Mutating a minibinder against an anti-sigma factor antagonist

The binder covered a largely helical, hydrophobic surface bordered by serines and basic residues on its target, an anti-sigma factor antagonist from an Omnitrophica bacterium.

Target sequence: MWKKFELDTTSIKAGETPIQKVRISGYLDSSTFPQLQEHLNNLMKQGNLHYLLDLEDLDYISSAGLGVLMGILREVREKDGDLKIVNMSEKIERVFYLLGFSRLMKVYASEEEALESFQNPEKSEEEQPEDRF

Starting binder, 91 residues: NYEDRLKFLSEEQREKILKAIEEFAEKKAEEKGLDEEDKELIREFMADFAENYARKKEKNGFDVDDVVETAAEAFKNPGSFIEMFLELINQ

The predicted pose of the binder on its target:
């Protein structure tokens, strides 16, 4: 029995920068990604520019789910915001790198590292994959 | 089962895609020492991508045989797979 798909949102800050932290639980695939997209679209309509996606409780992400995440990242960056990912499971992250997705987006090892990158854009730029969005 | 994702394709089309996915997974297993669980994750991810790619291209009027050939070629290496993935999400 797999975990129920859930989204939990908490407003946090990195220094003075407001961040919307969204924990995604369960499976992110074609049956669930519309809920995520609607949720993030609503947060963007509220004027939020910075997002932290916490994947600790995410059991699976399909190619369609990953595509939605990358599309949202592109949209947020077009508005001068950013979206960062933390706590991807070791299993999913391993396949992520083997398929070459590490060149498209950086996955942070901890929330602390992700929050630090929001506060220090110069350091974040040195460590970011090449921007192809 | 990841193979069920491709049942909308003809048997010949499905066999071509599955062969390409399996060859990718086995090559990576040899290079990186992947276990069967890791290979299965790769198979599931790539089959899901192939389904989404083929269905979207078919909806847009492309010839499915040509789409299958393109996907099978792209699956031969990570670089071409990534380019195809980016093409799909940028549409």
């Amino acid at each position: 029995m797999w975990k129920k798909f859930e989204l939990d949102t908490t407003s946090i800050k990195a220094g003075e920068t407001p961040i919307q932290k969204v924990r995604i639980s369960g499976y992110l695939d074609s049956s669930t990604f519309p809920q995520l997209q609607e949720h993030l679209n609503n947060l963007m309509k509220q004027g939020n520019l910075h997002y932290l996606l916490d994947l600790e409780d995410l059991d699976y992400i399909s190619s369609a789910g990953l595509g939605v995440l990358m599309g949202i990242l592109r949209e947020v960056r077009e508005k001068d915001g950013d979206l960062k990912i933390v706590n991807m499971s070791e299993k999913i992250e391993r396949v992520f790198y083997l398929l070459g997705f590490s060149r498209l987006m950086k996955v942070y090892a901890s929330e602390e590292e992700a929050l630090e990158s929001f506060q220090n854009p110069e350091k974040s730029e040195e460590e970011q994959p090449e921007d192809r969005f | 089962n990841y193979e069920d994702r491709l049942k909308f394709l003809s048997e010949e089309q499905r066999e071509k895609i599955l062969k390409a996915i399996e060859e990718f997974a086995e090559k990576k297993a040899e290079e990186k020492g992947l276990d069967e669980e890791d290979k299965e994750l790769i198979r599931e991810f790539m089959a899901d991508f192939a389904e989404n790619y083929a269905r979207k291209k078919e909806k847009n009027g492309f010839d499915v045989d040509d789409v299958v050939e393109t996907a099978a070629e792209a699956f031969k290496n990570p670089g071409s797979f990534i380019e195809m993935f980016l093409e799909l999400i940028n549409q």

All structures and binding changes were computed, and none was measured in the lab. Each step mutated the parent sequence, the best binder so far, and only improvements were carried forward.

Initially, Phe45 on binder helix 3 and Phe81, Ile82 and Phe85 on helix 5 gathered around target Phe101. Binder Asp48 hydrogen-bonded to target Ser63, while binder Glu37 and Asp38 formed salt bridges with target Lys91 and Arg94, respectively.

Following p.Phe24Pro and p.Glu37Asp, the complex was predicted to be about equally stable. Proline in helix 2 gave up packing on target Leu99, and the shorter aspartate lost the salt bridge to target Lys91. Neither contact appeared essential.

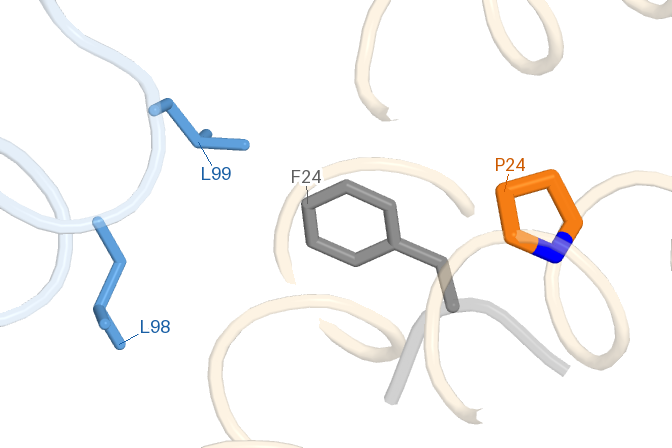
Binder p.Phe24Pro near target Leu98 and Leu99, with the old side chain gray, the new one orange and target residues blue. The close-ups each come from a single predicted structure, whose polar contacts are dashed; only those that persist from model to model count as bonds in the text.

Against the parent sequence, p.Glu44Lys with p.Phe85His likely lost on predicted binding. Position 44 lost its faint contact with target Tyr60. His85 hydrogen-bonded to target Ser63 but left Leu66 and Gly67, which Phe85 had covered. A smaller, polar ring may have suited this greasy patch poorly.

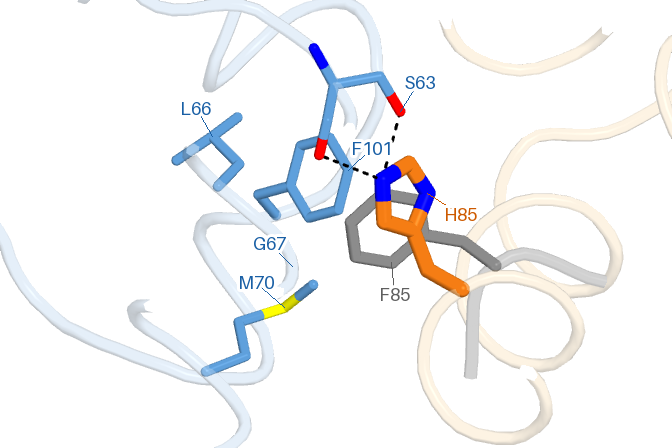
Binder p.Phe85His with target Ser63, Leu66, Gly67, Met70 and Phe101.

The pair p.Glu37Arg and p.Asp48Glu was predicted to leave binding about unchanged. Arg37 lost the bridge to target Lys91. Glu48 lost the backbone hydrogen bond to target Ala64 but still bonded to Ser63, suggesting that either acid could serve there.

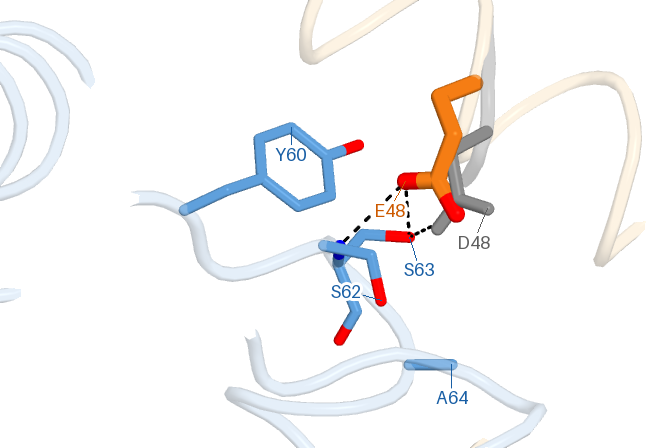
Binder p.Asp48Glu with target Tyr60, Ser62, Ser63 and Ala64.

With p.Lys32Val and p.Phe81Glu, the binder's modelled hold loosened. Val32 only grazed target Leu98, where lysine had rested. Glu81 abandoned target Leu99 and Phe101, and binder Phe85 also lost packing. A charge was probably unwelcome beside these nonpolar residues.

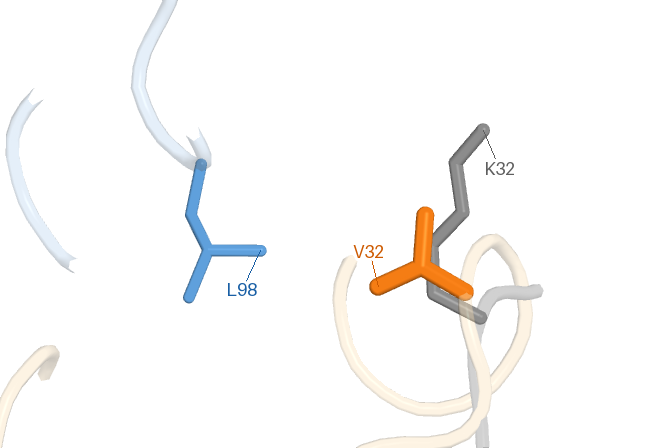
Binder p.Lys32Val near target Leu98, with the old binder overlaid on the new pose.

For the p.Gly79Asp and p.Leu86Ile variant, predicted binding strength grew. In helix 5, Asp79 formed a salt bridge with target Arg103 where glycine had made no lasting contact. Ile86 kept leucine's contact with target Leu104 and added Phe133. Either gain could have helped, and this variant became the parent sequence.

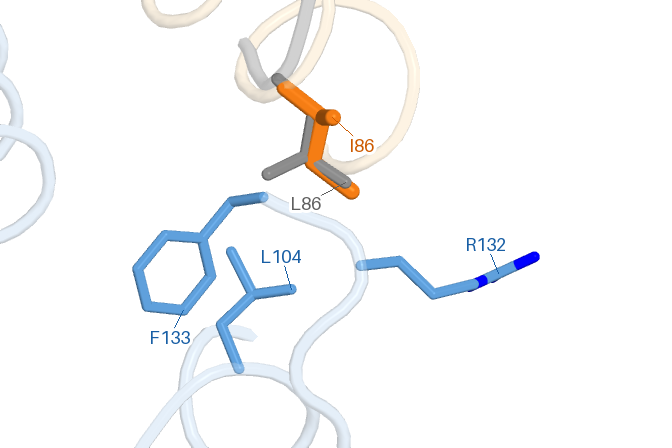
Binder p.Leu86Ile with target Leu104, Arg132 and Phe133.

With p.Lys28Arg and p.Phe85Lys, predicted binding weakened sharply. Lys28 had only skimmed target Leu98, whereas Arg28 hydrogen-bonded to the backbone there and at Tyr97. Lys85 lost target Met70, the pose shifted, and binder Leu41 left target Lys91 and Val95. Placing a charge in the hydrophobic patch plausibly outweighed the new bonds.

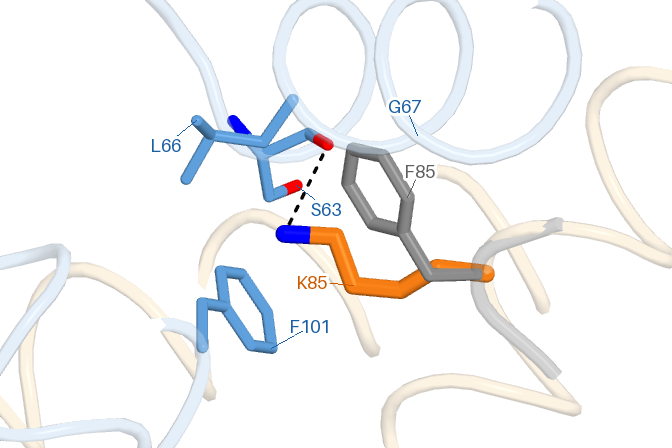
Binder p.Phe85Lys with target Ser63, Leu66, Gly67 and Phe101, with the old binder overlaid on the new pose.

Following p.Glu37Tyr and p.Phe49Pro, the modelled complex was far less stable. Tyr37 touched target Lys91 without a salt bridge. Pro49 still contacted target Ser63, but the backbone hydrogen bond vanished, as did one from binder Asp48. Proline lacks an amide hydrogen and may have distorted helix 3.

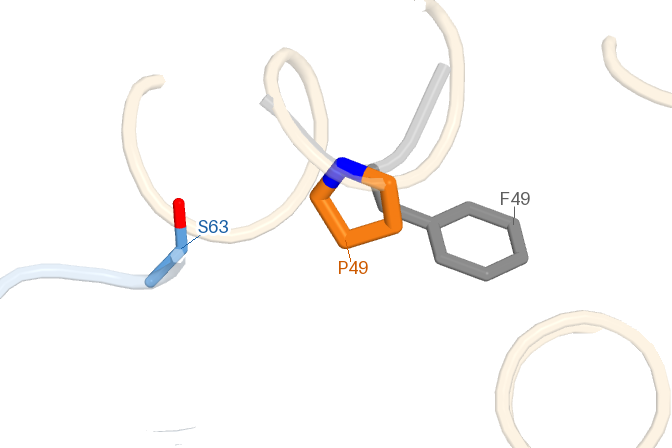
Binder p.Phe49Pro beside target Ser63, with the old binder overlaid on the new pose.

Against the parent sequence, p.Phe45Leu with p.Ile82Val likely lost heavily on predicted binding. Leu45 kept target Leu99 and gained Val95 but left Ser62, Ser63, Leu66 and Phe101. Val82 retained only target Leu104, losing Leu99, Gly100 and Phe101. Shrinking both side chains probably underfilled the interface's center.

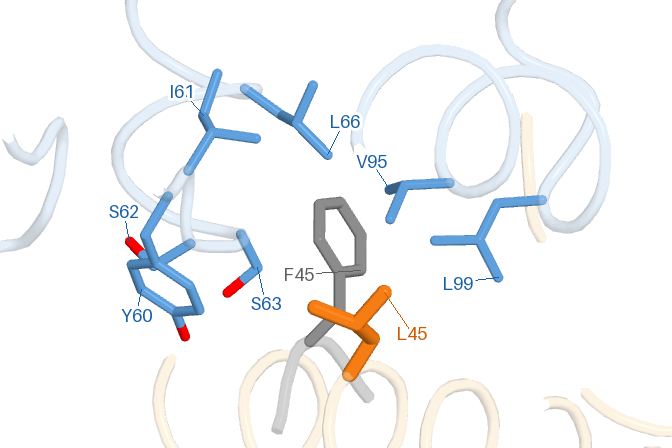
Binder p.Phe45Leu with target Tyr60, Ile61, Ser62, Ser63, Leu66, Val95 and Leu99.

The combination of p.Leu41Val and p.Phe45Gly was predicted to weaken binding greatly. Val41 traded target Lys91 for Leu98, while Gly45 merely brushed Leu99, and other binder residues also lost packing. This again suggested a need for a large side chain at position 45.

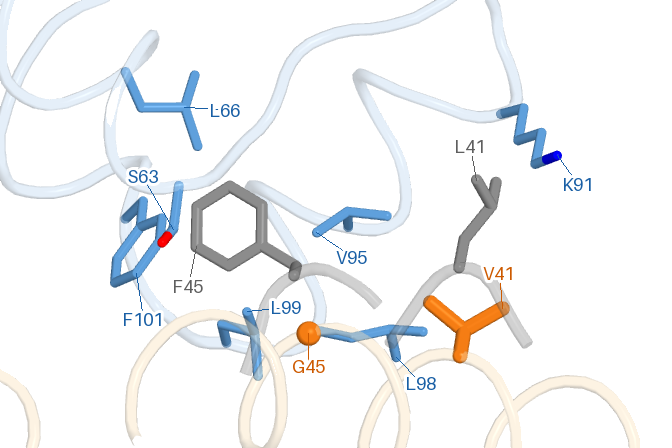
Binder p.Phe45Gly and p.Leu41Val with target Ser63, Leu66, Lys91, Val95, Leu98, Leu99 and Phe101.

With p.Leu41Ile and p.Asn52Ile, the predicted hold on the target loosened. Ile41 contacted target Lys91 and Val95 as leucine had, and Ile52 settled against target Ala64, which asparagine had hardly reached. These helix 3 contacts did not explain the decline.

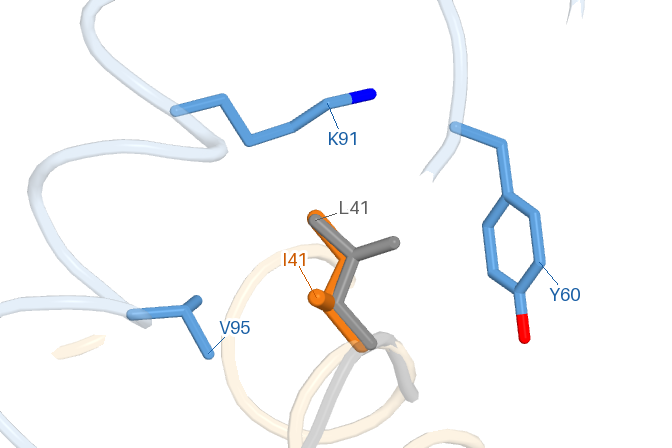
Binder p.Leu41Ile with target Tyr60, Lys91 and Val95.

For the p.Asp79Glu and p.Phe81Trp variant, predicted binding strength stayed about level. Glu79 lost the salt bridge to target Arg103. Trp81 remained on target Phe101 and exchanged packing on Leu99 for a hydrogen bond to its backbone. Gains and losses may have balanced.

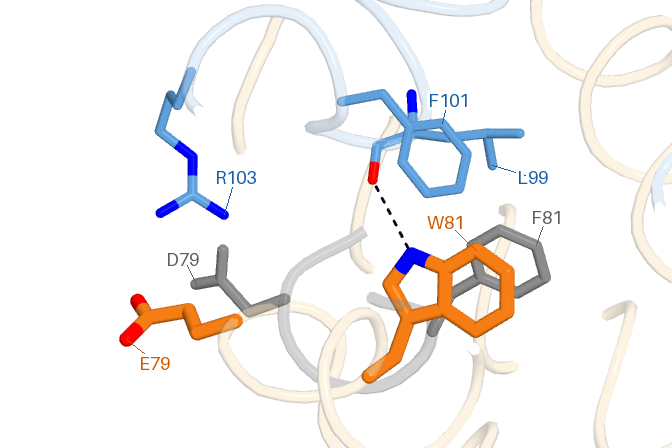
Binder p.Phe81Trp and p.Asp79Glu with target Leu99, Phe101 and Arg103.

With p.Glu37Arg and p.Asn90His, modelled binding weakened. Arg37 again lost target Lys91, while His90 kept asparagine's hydrogen bond to target Arg74 and added packing. Elsewhere, binder Phe45, Phe49 and Ile82 lost contacts. Arg37 had been tolerated in another pairing, which cast suspicion on histidine without isolating it.

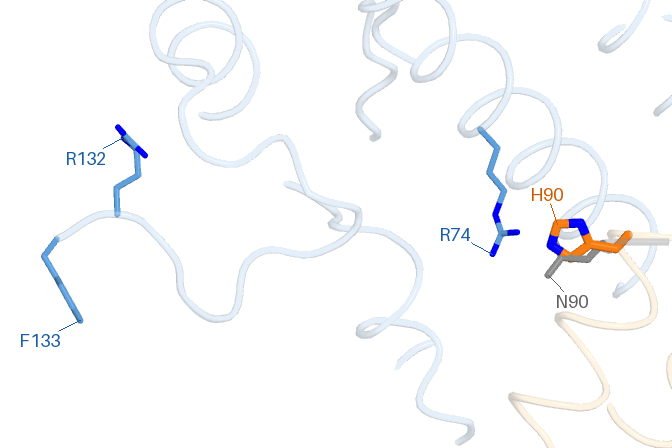
Binder p.Asn90His with target Arg74, Arg132 and Phe133.

Following p.Glu44Lys and p.Phe81Tyr, the complex was computed to be less stable. Lys44 lost glutamate's packing on target Tyr60. Tyr81 kept phenylalanine's contacts and hydrogen-bonded to the target Leu99 backbone, but binder residues 82, 85 and 86 lost some packing. Both variants carrying Lys44 had fared worse, so tyrosine was not necessarily responsible.

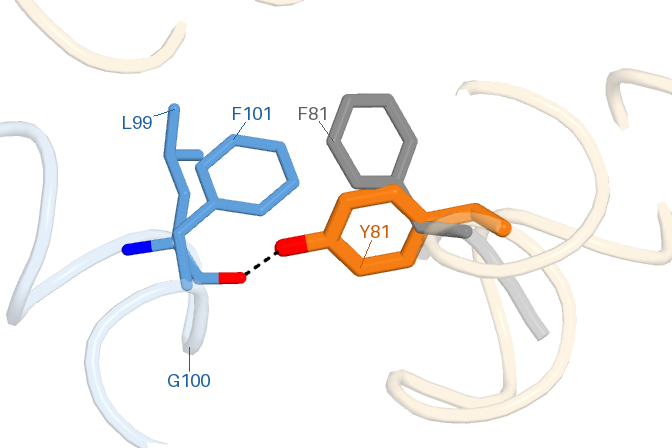
Binder p.Phe81Tyr with target Leu99, Gly100 and Phe101, with the old binder overlaid on the new pose.

Against the parent sequence, p.Glu37Met with p.Met46Val likely lost on predicted binding. Met37 left target Lys91, and Val46 in helix 3 no longer reached target Leu99. Since the Lys91 bridge had seemed dispensable, valine's short reach was the likelier cause.

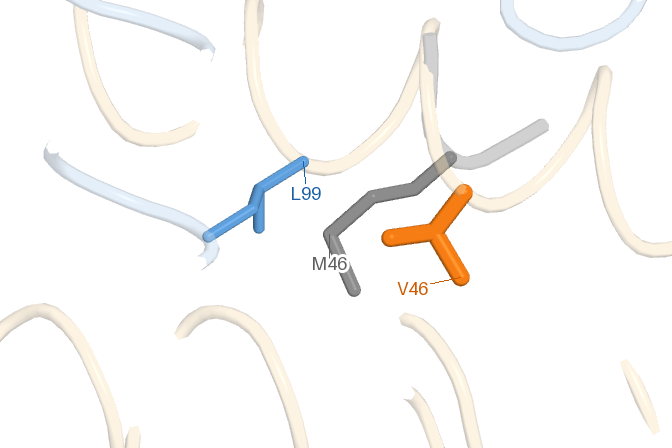
Binder p.Met46Val near target Leu99.

Together, p.Phe81Val and p.Ile82Tyr were predicted to weaken binding. Val81 lost target Leu99 and Phe101, while Tyr82 gained Arg103 but left Leu99 and Gly100. Bulk at position 82 apparently did not replace the ring at 81.

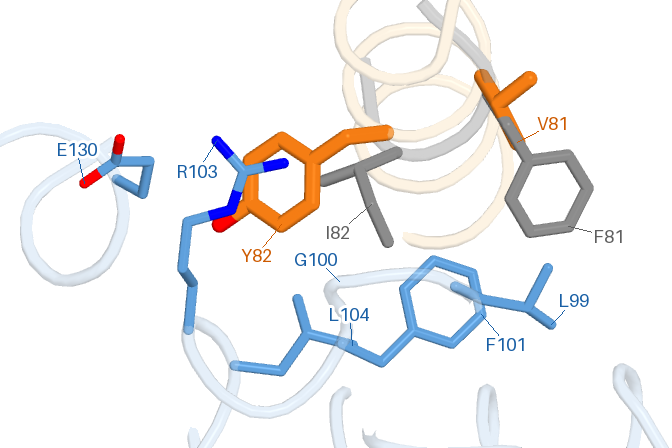
Binder p.Ile82Tyr and p.Phe81Val with target Leu99, Gly100, Phe101, Arg103, Leu104 and Glu130.

With p.Glu37Gln and p.Asp48Trp, the modelled hold loosened greatly. Gln37 scarcely met target Lys91. Trp48 lay against target Ser63, Ala64 and Gly67 without aspartate's hydrogen bonds, and binder Phe49 lost its backbone bond too. Extra packing seemed a poor substitute for an acid that could accept bonds from serine and backbone amides.

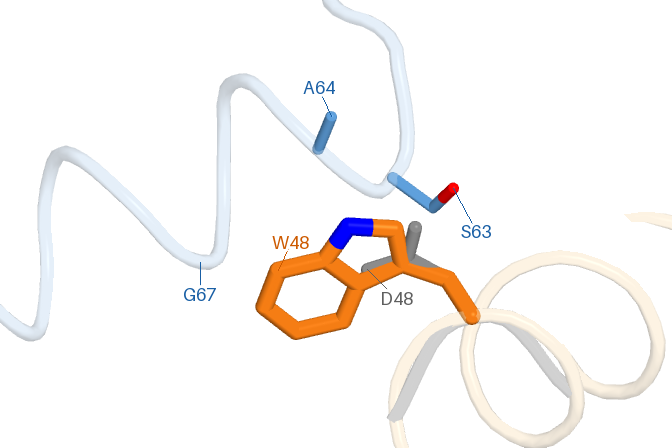
Binder p.Asp48Trp with target Ser63, Ala64 and Gly67, with the old binder overlaid on the new pose.

For the p.Met46Leu and p.Pro78Leu variant, predicted binding strength grew. Leu46 preserved methionine's contact with target Leu99. Leu78 in helix 5 packed against target Leu99, Gly100 and Arg103, where proline had only skirted the surface. Its longer nonpolar side chain may have filled a gap, and both mutations entered the parent sequence.

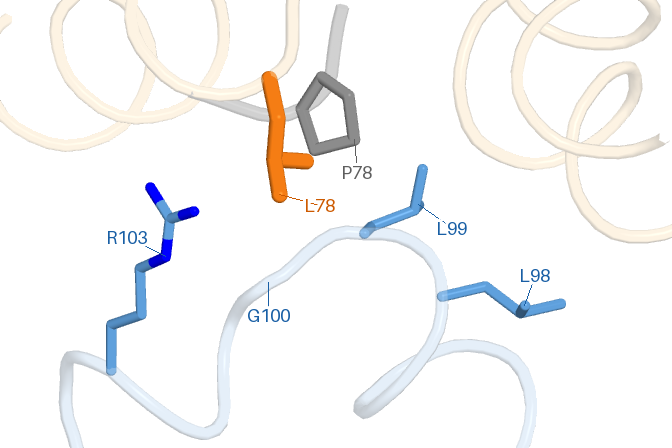
Binder p.Pro78Leu with target Leu98, Leu99, Gly100 and Arg103.

With p.Lys28Ile and p.Ile82Leu, predicted binding improved. Ile28 lightly touched target Leu99 as well as Leu98, which lysine had grazed. Leu82 stayed on target Gly100 and Phe101 and traded Leu104 for Arg103. These modest shifts did not clearly explain the gain, but both mutations were kept.

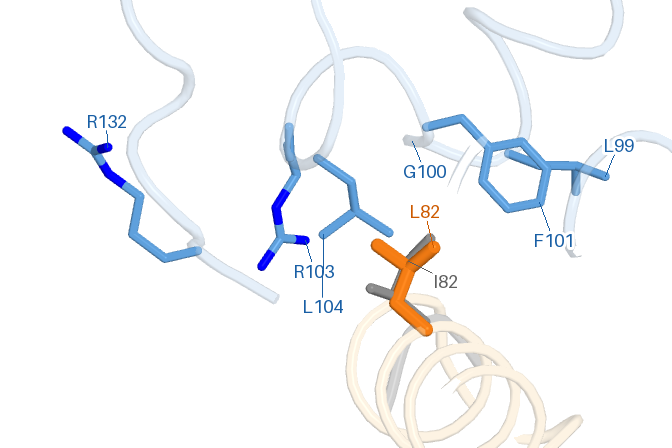
Binder p.Ile82Leu with target Leu99, Gly100, Phe101, Arg103, Leu104 and Arg132.

The best design overall carried p.Lys28Ile, p.Met46Leu, p.Pro78Leu, p.Gly79Asp, p.Ile82Leu and p.Leu86Ile. It was predicted to bind far better than the starting binder, with a confidently modelled interface.

Final sequence: NYEDRLKFLSEEQREKILKAIEEFAEKIAEEKGLDEEDKELIREFLADFAENYARKKEKNGFDVDDVVETAAEAFKNLDSFLEMFIELINQ

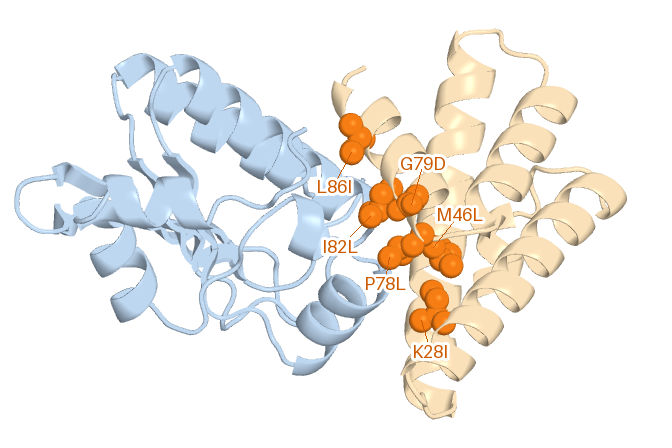
The whole final complex, with the target pale blue, the binder pale orange and side chains that differ from the start as orange spheres.

Although paired mutations left individual contributions uncertain, the predictions favored a well-filled hydrophobic center. On the binder, that meant phenylalanine at 45 and 85 against target Ser63 and Phe101, a large aromatic at 81, leucines at 46, 78 and 82 around target Leu99 to Arg103, and isoleucine at 86 against target Leu104 and Phe133. Around it, they favored an acid at binder position 48 and an intact backbone amide at 49 for target Ser63, with Asp79 facing target Arg103 and Asn90 facing target Arg74. Binder Glu37 appeared replaceable. The predictions argued against charges at 81 or 85, smaller side chains at 45, valine at 46, 81 or 82, tryptophan at 48, proline at 49 and possibly lysine at 44.